# Varying a two-helix minibinder against a t-SNARE coiled-coil homology protein

The starting design is a 66-residue minibinder whose two helices lie along the helical surface of its target, a t-SNARE coiled-coil homology domain-containing protein from Lachnospiraceae.

Target sequence: MIENQKLDLILSEITGMKTGMQDTKADLQSMKTDMQGMKADMHDVRTDIKDLRQRISNIEVHLENVTDKNIILLAENFVELTNKLSQAVPYADKNRAYEVKVNYVLEEVDKLKKEVSKLIDKPA

Starting design: SNSEERRERKKELKSIIVRTQDLIDALEEKVEDIEDSDDPDEEFISILKFVIKGLKENKKLLKSLL

Here is the predicted structure of the unmutated complex.
């Protein structure tokens, strides 16, 4: 093999390596672009998670407010029932057993009112 | 935690529901006894029925909080 033929083979090999390096560079750039896209997508996902957390918190506050209103209504309803039962005491004078029964129910309704009222109290 | 607090409140609500039902049952039994007696006091029965109705409404509201 003469000297010029060796140089042509070396130059061809170098040209092939240069082409391969250019292809690798293009692949790395594509991967960089893909990674930039994934970083943007991850940022969007994190933003969505933050928004969802806020919306869940707002729903939880709303549900708690509705629950508190219903517990207060229950306590007021039990007071109304206690007041109505107290009206029954004079009608119970015909039979001692009626009076004992009315007083028992008054006591139990008052206990239920107190237990419902405790549900409004918050831990310190 | 909020989860543990909700679980404890649910347990207390269930206890209140059971006790409310016990009162309804006791009052309904008493109304039947009075209605079967020789001289039923209709005004007294009316008051007890009003209370029974109120307890049933409260039981329904309590169940809605579970």
């Amino acid at each position: 093999m003469i000297e010029n033929q060796k140089l042509d083979l070396i130059l061809s090999e170098i040209t092939g390596m240069k082409t391969g390096m250019q292809d690798t560079k293009a692949d790395l750039q594509s991967m960089k672009t893909d990674m930039q896209g994934m970083k943007a997508d991850m940022h969007d996902v994190r933003t969505d998670i933050k928004d969802l957390r806020q919306r869940i918190s707002n729903i939880e506050v709303h549900l708690e407010n509705v629950t508190d209103k219903n517990i207060i209504l229950l306590a007021e309803n039990f007071v109304e029932l206690t007041n109505k039962l107290s009206q029954a005491v004079p009608y119970a004078d015909k039979n001692r057993a009626y009076e004992v029964k009315v007083n028992y129910v008054l006591e139990e309704v008052d206990k239920l009112k107190k237990e419902v009222s405790k549900l409004i109290d918050k831990p310190a | 935690s909020n989860s543990e607090e909700r679980r404890e409140r649910k347990k207390e609500l269930k206890s209140i529901i059971v006790r409310t039902q016990d009162l309804i049952d006791a009052l309904e039994e008493k109304v039947e006894d009075i209605e079967d007696s020789d001289d039923p006091d209709e005004e007294f029965i009316s008051i007890l029925k009003f209370v029974i109705k109120g307890l049933k409404e409260n039981k329904k509201l309590l169940k809605s909080l579970l």

Binder helix 1 follows the target from Y98 to L119, while helix 2 mainly covers target T67 to Y91. Below, residues belong to the binder unless identified as the target's. All structures and binding outcomes here come from computation, not measurement.

Each variant is compared with the baseline, the best design up to that point.

## T20V, E43D and F50H

With T20V, E43D and F50H, predicted binding is much stronger. In helix 1, T20 only grazes target F78 and L112, whereas V20 packs against that phenylalanine, plausibly because a methyl suits the nonpolar ring better than a hydroxyl. In helix 2, D43 and H50 retain contact with target Y91 and K84, respectively. No change can be credited alone, and all three enter the baseline.

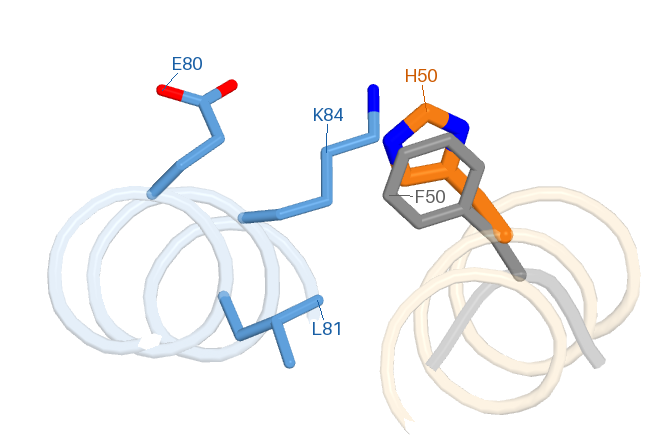
F50H near target E80, L81 and K84, with the old side chain gray, the new one orange and target residues blue. Each close-up shows one of several predicted models, with close polar atoms joined by dashes; the text goes by what most predictions agree on, which may be fewer bonds.

## A26I

A26I, in helix 1, strengthens predicted binding. Alanine scarcely reaches target K101, while isoleucine rests against target Y104, suggesting that the larger hydrophobic side chain fills unused space. Elsewhere, L65 gains target I71 and L13 loses target L119. The change is kept.

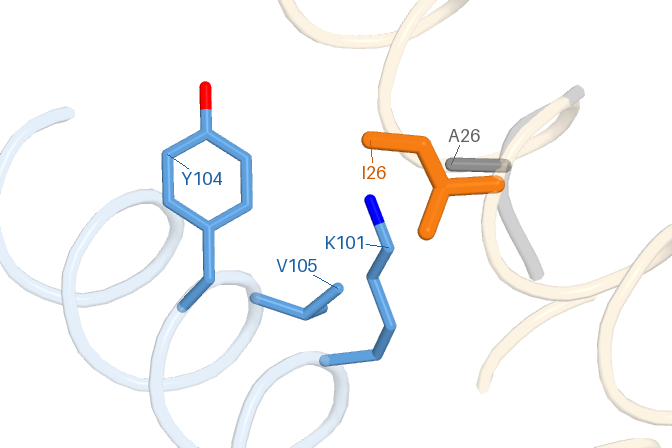
A26I beside target K101, Y104 and V105.

## E5D, I47E and L61F

Combining E5D, I47E and L61F makes predicted binding much weaker, and the baseline stands. Beforehand, E5 brushes target A124, I47 nestles among target K84, Q87, A88 and Y91, and L61 meets target L73 and L74. The variant cannot be placed reliably, so a buried charge at 47 or crowding at 61 remains conjecture.

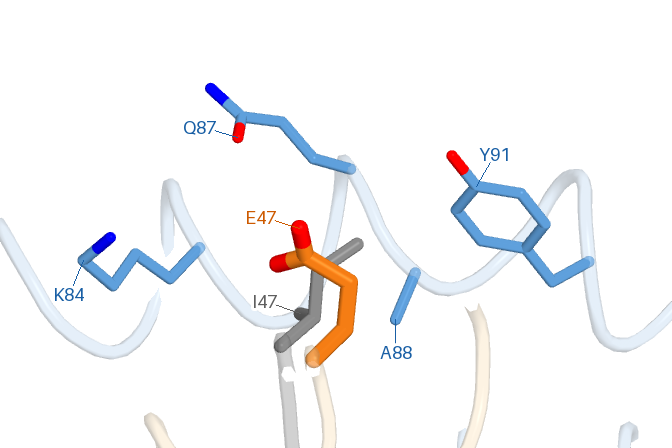
I47E among target K84, Q87, A88 and Y91.

## E5D, E12K and L65N

Predicted binding is weaker with E5D, E12K and L65N, which are dropped. Position 5 loses its faint touch on target A124. Reversing the charge at 12 replaces a salt bridge to target K122 with packing against target L119. Near the end of helix 2, polar N65 meets target N70 instead of target T67 and I71. Either the lost charge pair or the lost nonpolar contact could be responsible.

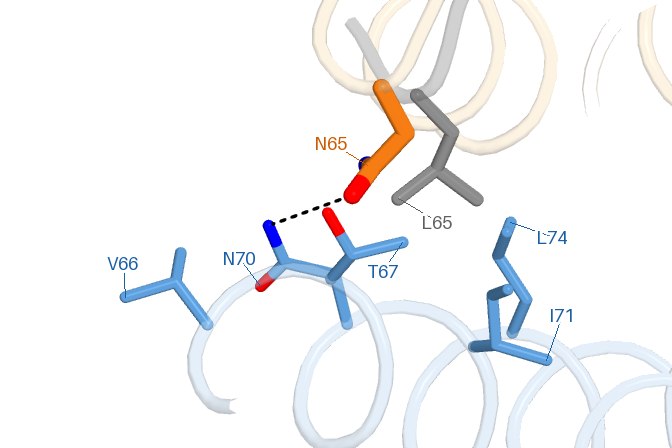
L65N near target T67, N70 and I71.

## G54A and L62F

The helix 2 pair G54A and L62F greatly weakens predicted binding and is discarded. In the baseline, G54 lies just within reach of target L81, and L62 leans on target L74. Both changes add bulk where room may be limited, but there is no dependable model of the complex to check this.

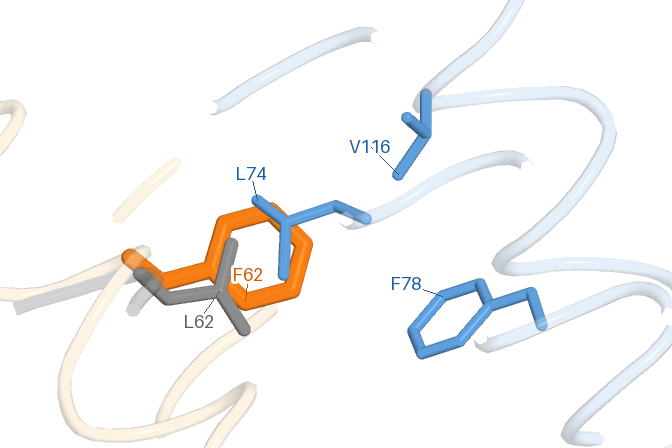
L62F with target L74, F78 and V116.

## K14Q, V20I and F44D

K14Q, V20I and F44D together give far weaker predicted binding, leaving the baseline in place. K14 has no lasting partner, V20 touches target F78, and F44 sits among target A88, Y91, A92, Y98 and V102. Putting a carboxylate in that largely nonpolar pocket is the likeliest problem, although the variant's placement is uncertain and the changes are not separated.

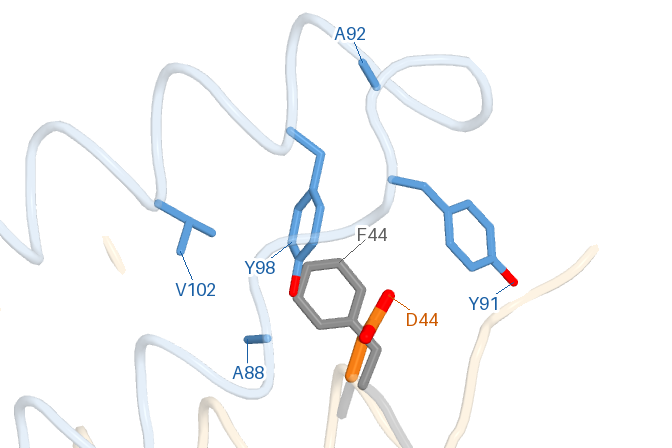
F44D among target A88, Y91, A92, Y98 and V102.

## H50R

On its own, H50R makes predicted binding much weaker. Histidine packs against target K84, but arginine hardly touches it. I47 also loses target Q87, and L65 loses target I71. Repulsion between arginine and lysine would fit, since both phenylalanine and the mostly neutral histidine maintain this contact. H50 stays.

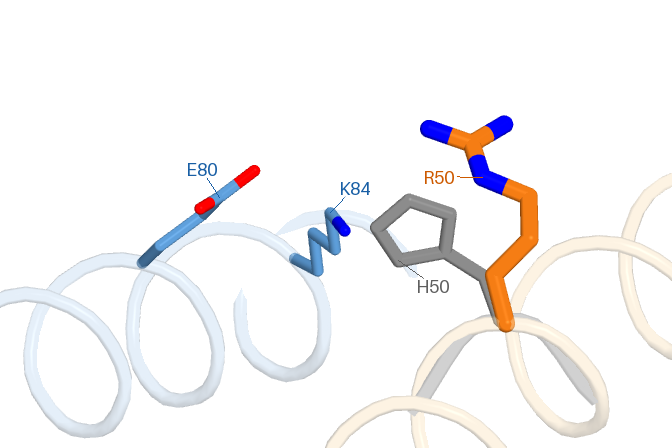
H50R beside target E80 and K84.

## L23P and K30V

Predicted binding becomes stronger with L23P and K30V, both in helix 1. Position 23 keeps target V105 and trades target E108 for V109. V30 meets target Y98 and K101 as lysine did, perhaps benefiting from the removal of a like charge.

Elsewhere, R9 gains salt bridges to target E64 and D68, and E12 reaches target L119, while I47 loses target Q87 and L65 loses target I71. Both changes are carried forward.

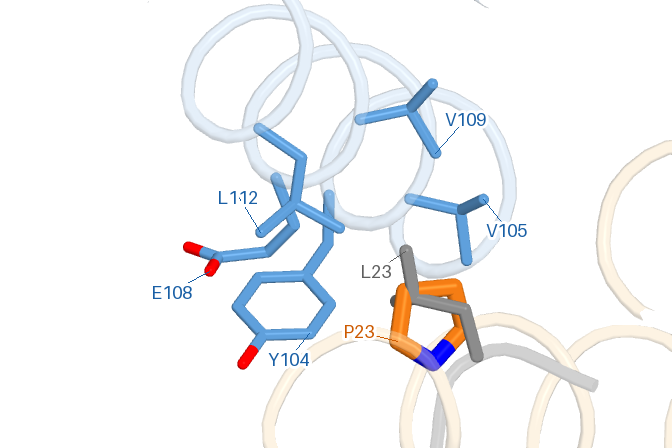
L23P near target V105, E108 and V109.

## D22K

D22K leaves predicted binding about the same and is not adopted. Either side chain hydrogen-bonds to target Y104, whose hydroxyl can both donate and accept. Lysine adds packing there, possibly offset as V20 loses target F78 and F44 loses target A88.

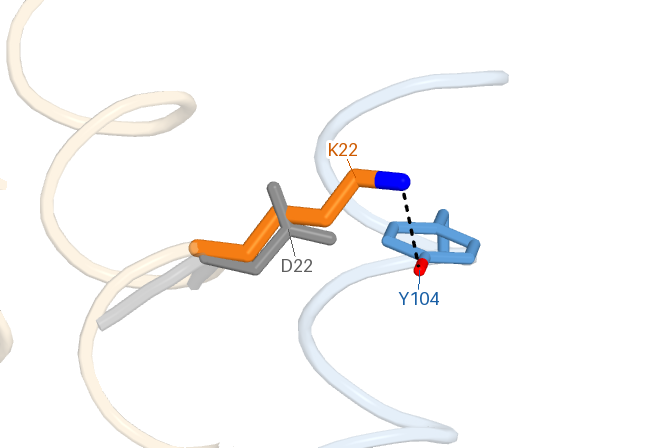
D22K next to target Y104.

## D43Y

Little happens to predicted binding with D43Y. Both residues lie against target Y91 from the start of helix 2, and the added ring finds no further partner. The baseline keeps D43.

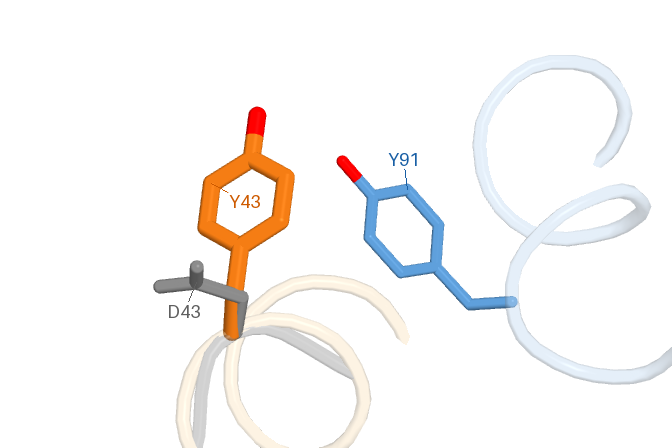
D43Y next to target Y91.

## E5Q

With E5Q, predicted binding is essentially unchanged, so E5 remains. Glutamate only skims target P123 and A124 in the terminal loop, and glutamine makes no consistent contact. This position appears peripheral.

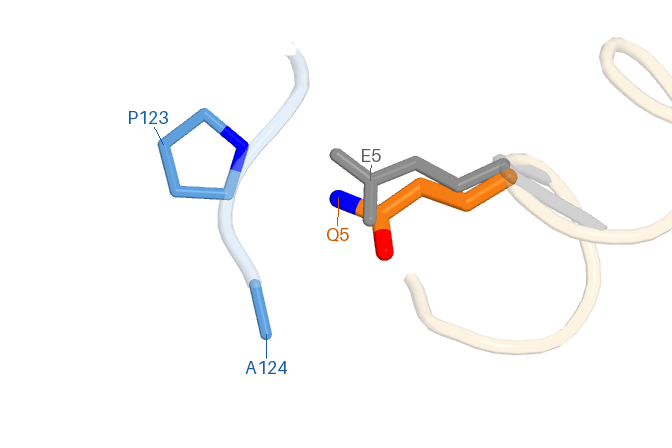
E5Q near target P123 and A124.

## L27A

Predicted binding holds steady with L27A. Leucine contacts target L85 and V105, whereas alanine only grazes the latter. New packing may compensate: D22 with target Y104, P23 with target E108, and I47 with target Q87. L27 is retained.

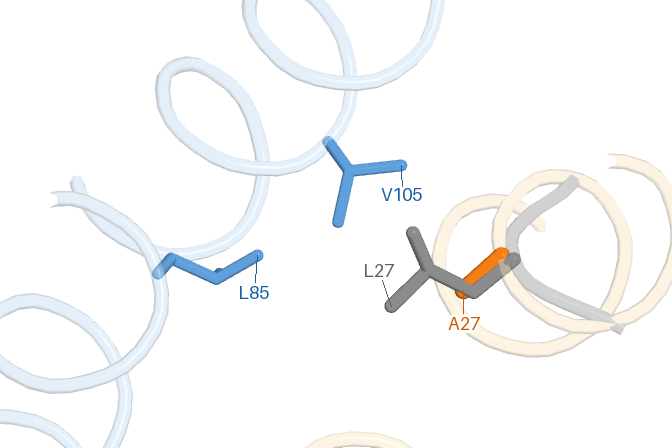
L27A with target L85 and V105.

## V30M and L48D

V30M and L48D yield about the same predicted binding, and neither is kept. Methionine adds target V102 to the existing contacts with target Y98 and K101. Position 48 is marginal to the interface before and after, which may explain why it tolerates a charge. Meanwhile, I47 regains target Q87 and N58 loses its packing against target N77.

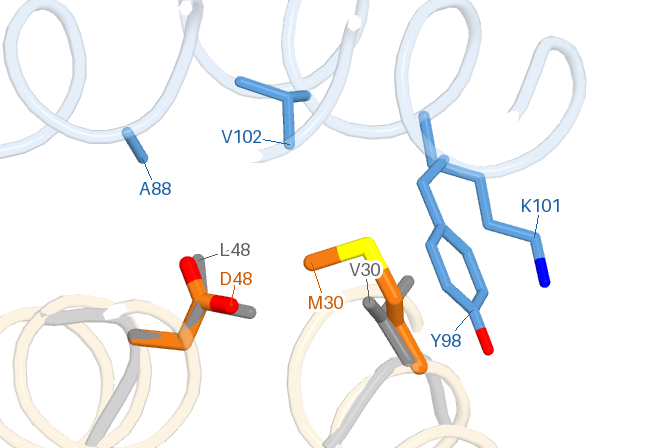
V30M and L48D near target A88, Y98, K101 and V102.

## P23L

The reversion P23L makes no appreciable difference to predicted binding, so P23 stays. Leucine touches target Y104, V105 and E108, where proline touches target V105 and V109. The R9 salt bridges and the E12 contact with target L119 vanish without evident cost. This points to K30V as the main source of the earlier paired gain.

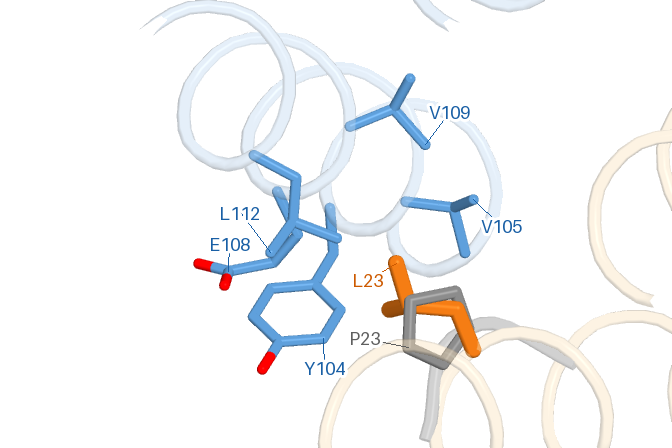
P23L among target Y104, V105, E108 and V109.

## N58D

After N58D, predicted binding remains level. Aspartate loses packing against target N77 but preserves the hydrogen bond to it, along with contacts to target L74 and F78. Its similar shape seems sufficient at this helix 2 site. The baseline keeps N58.

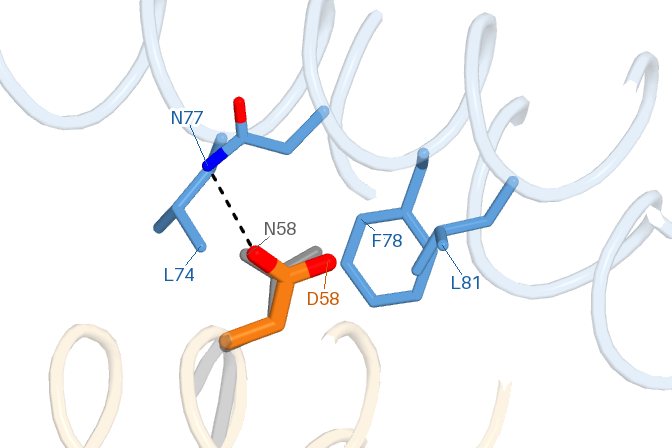
N58D beside target L74, N77 and F78.

## L13F, F44G and N58I

Much weaker predicted binding follows L13F, F44G and N58I, and they are set aside. F13 still meets target L119. Glycine empties the pocket that F44 filled, leaving only a faint touch on target Y91. I58 keeps its packing partners but cannot hydrogen-bond to target N77.

V51 gains target L81 and L62 gains target V116, while R9 loses its salt bridges and V20 loses target F78. The vacant pocket is a likely cause, though it is not tested alone.

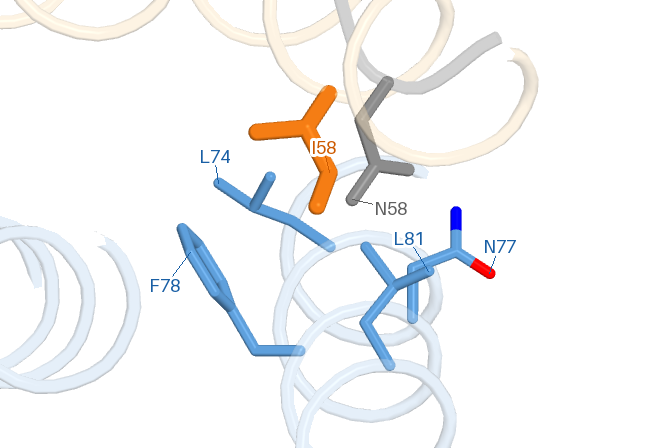
N58I beside target L74, N77 and F78.

## I16K and V51W

With I16K and V51W, predicted binding is far weaker, and the baseline is unaltered. K16 forms a salt bridge with target E115 and reaches target L112, but gives up target V116. W51 keeps target K84 and L85 and adds target V105 and L106.

I47 and L65 also gain contacts, while R9 loses its salt bridges and E12 loses target L119. The contacts do not readily explain so large a drop. A partly buried lysine or an oversized tryptophan may be the cause.

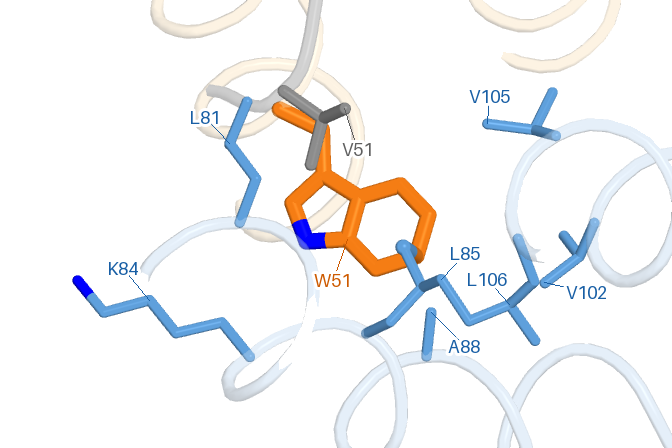
V51W among target K84, L85, V105 and L106.

## The design with T20V, L23P, A26I, K30V, E43D and F50H

The best design of the series carries these six changes, and its predicted binding is much stronger than the starting design's. Its interface is modelled with confidence.

Final design: SNSEERRERKKELKSIIVRVQDPIDILEEVVEDIEDSDDPDEDFISILKHVIKGLKENKKLLKSLL

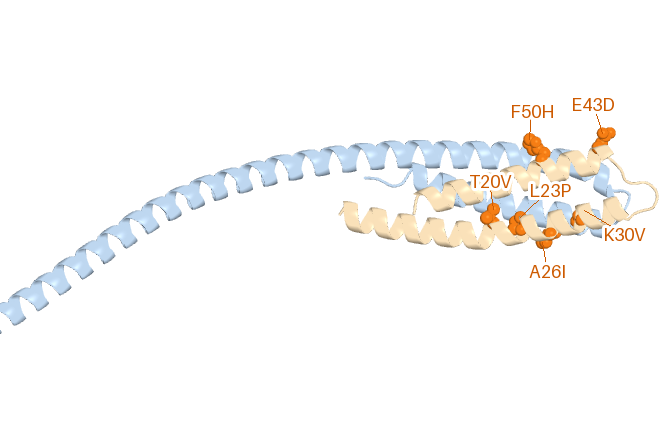
The final complex, with the target pale blue, the binder pale orange and side chains that differ from the start as orange spheres.

## What this target wants from a binder

The predictions favor a mostly hydrophobic face spanning both helices. On helix 1, the clearest evidence supports isoleucine over alanine at 26, against target K101, Y104 and V105. An uncharged side chain such as valine or methionine appears to suit position 30. Aliphatic I16 and V20 also look suitable, though they are only changed in combinations.

On helix 2, the favored pattern is aromatic F44 in the pocket around target Y91 and Y98, followed by aliphatic I47, V51, L61, L62 and L65. This too is inferred from combined changes. Polar residues fit where they have partners: H50 packs against target K84 and hydrogen-bonds to target E80, while asparagine or aspartate at 58 hydrogen-bonds to target N77.

Positions 5, 22, 23, 27, 43 and 48 each tolerate a substitution with little predicted effect. The predictions argue most directly against arginine at 50. More tentatively, they disfavor charge at 16, 44 or 47, loss of the ring at 44, and extra bulk at 51, 54, 61 or 62.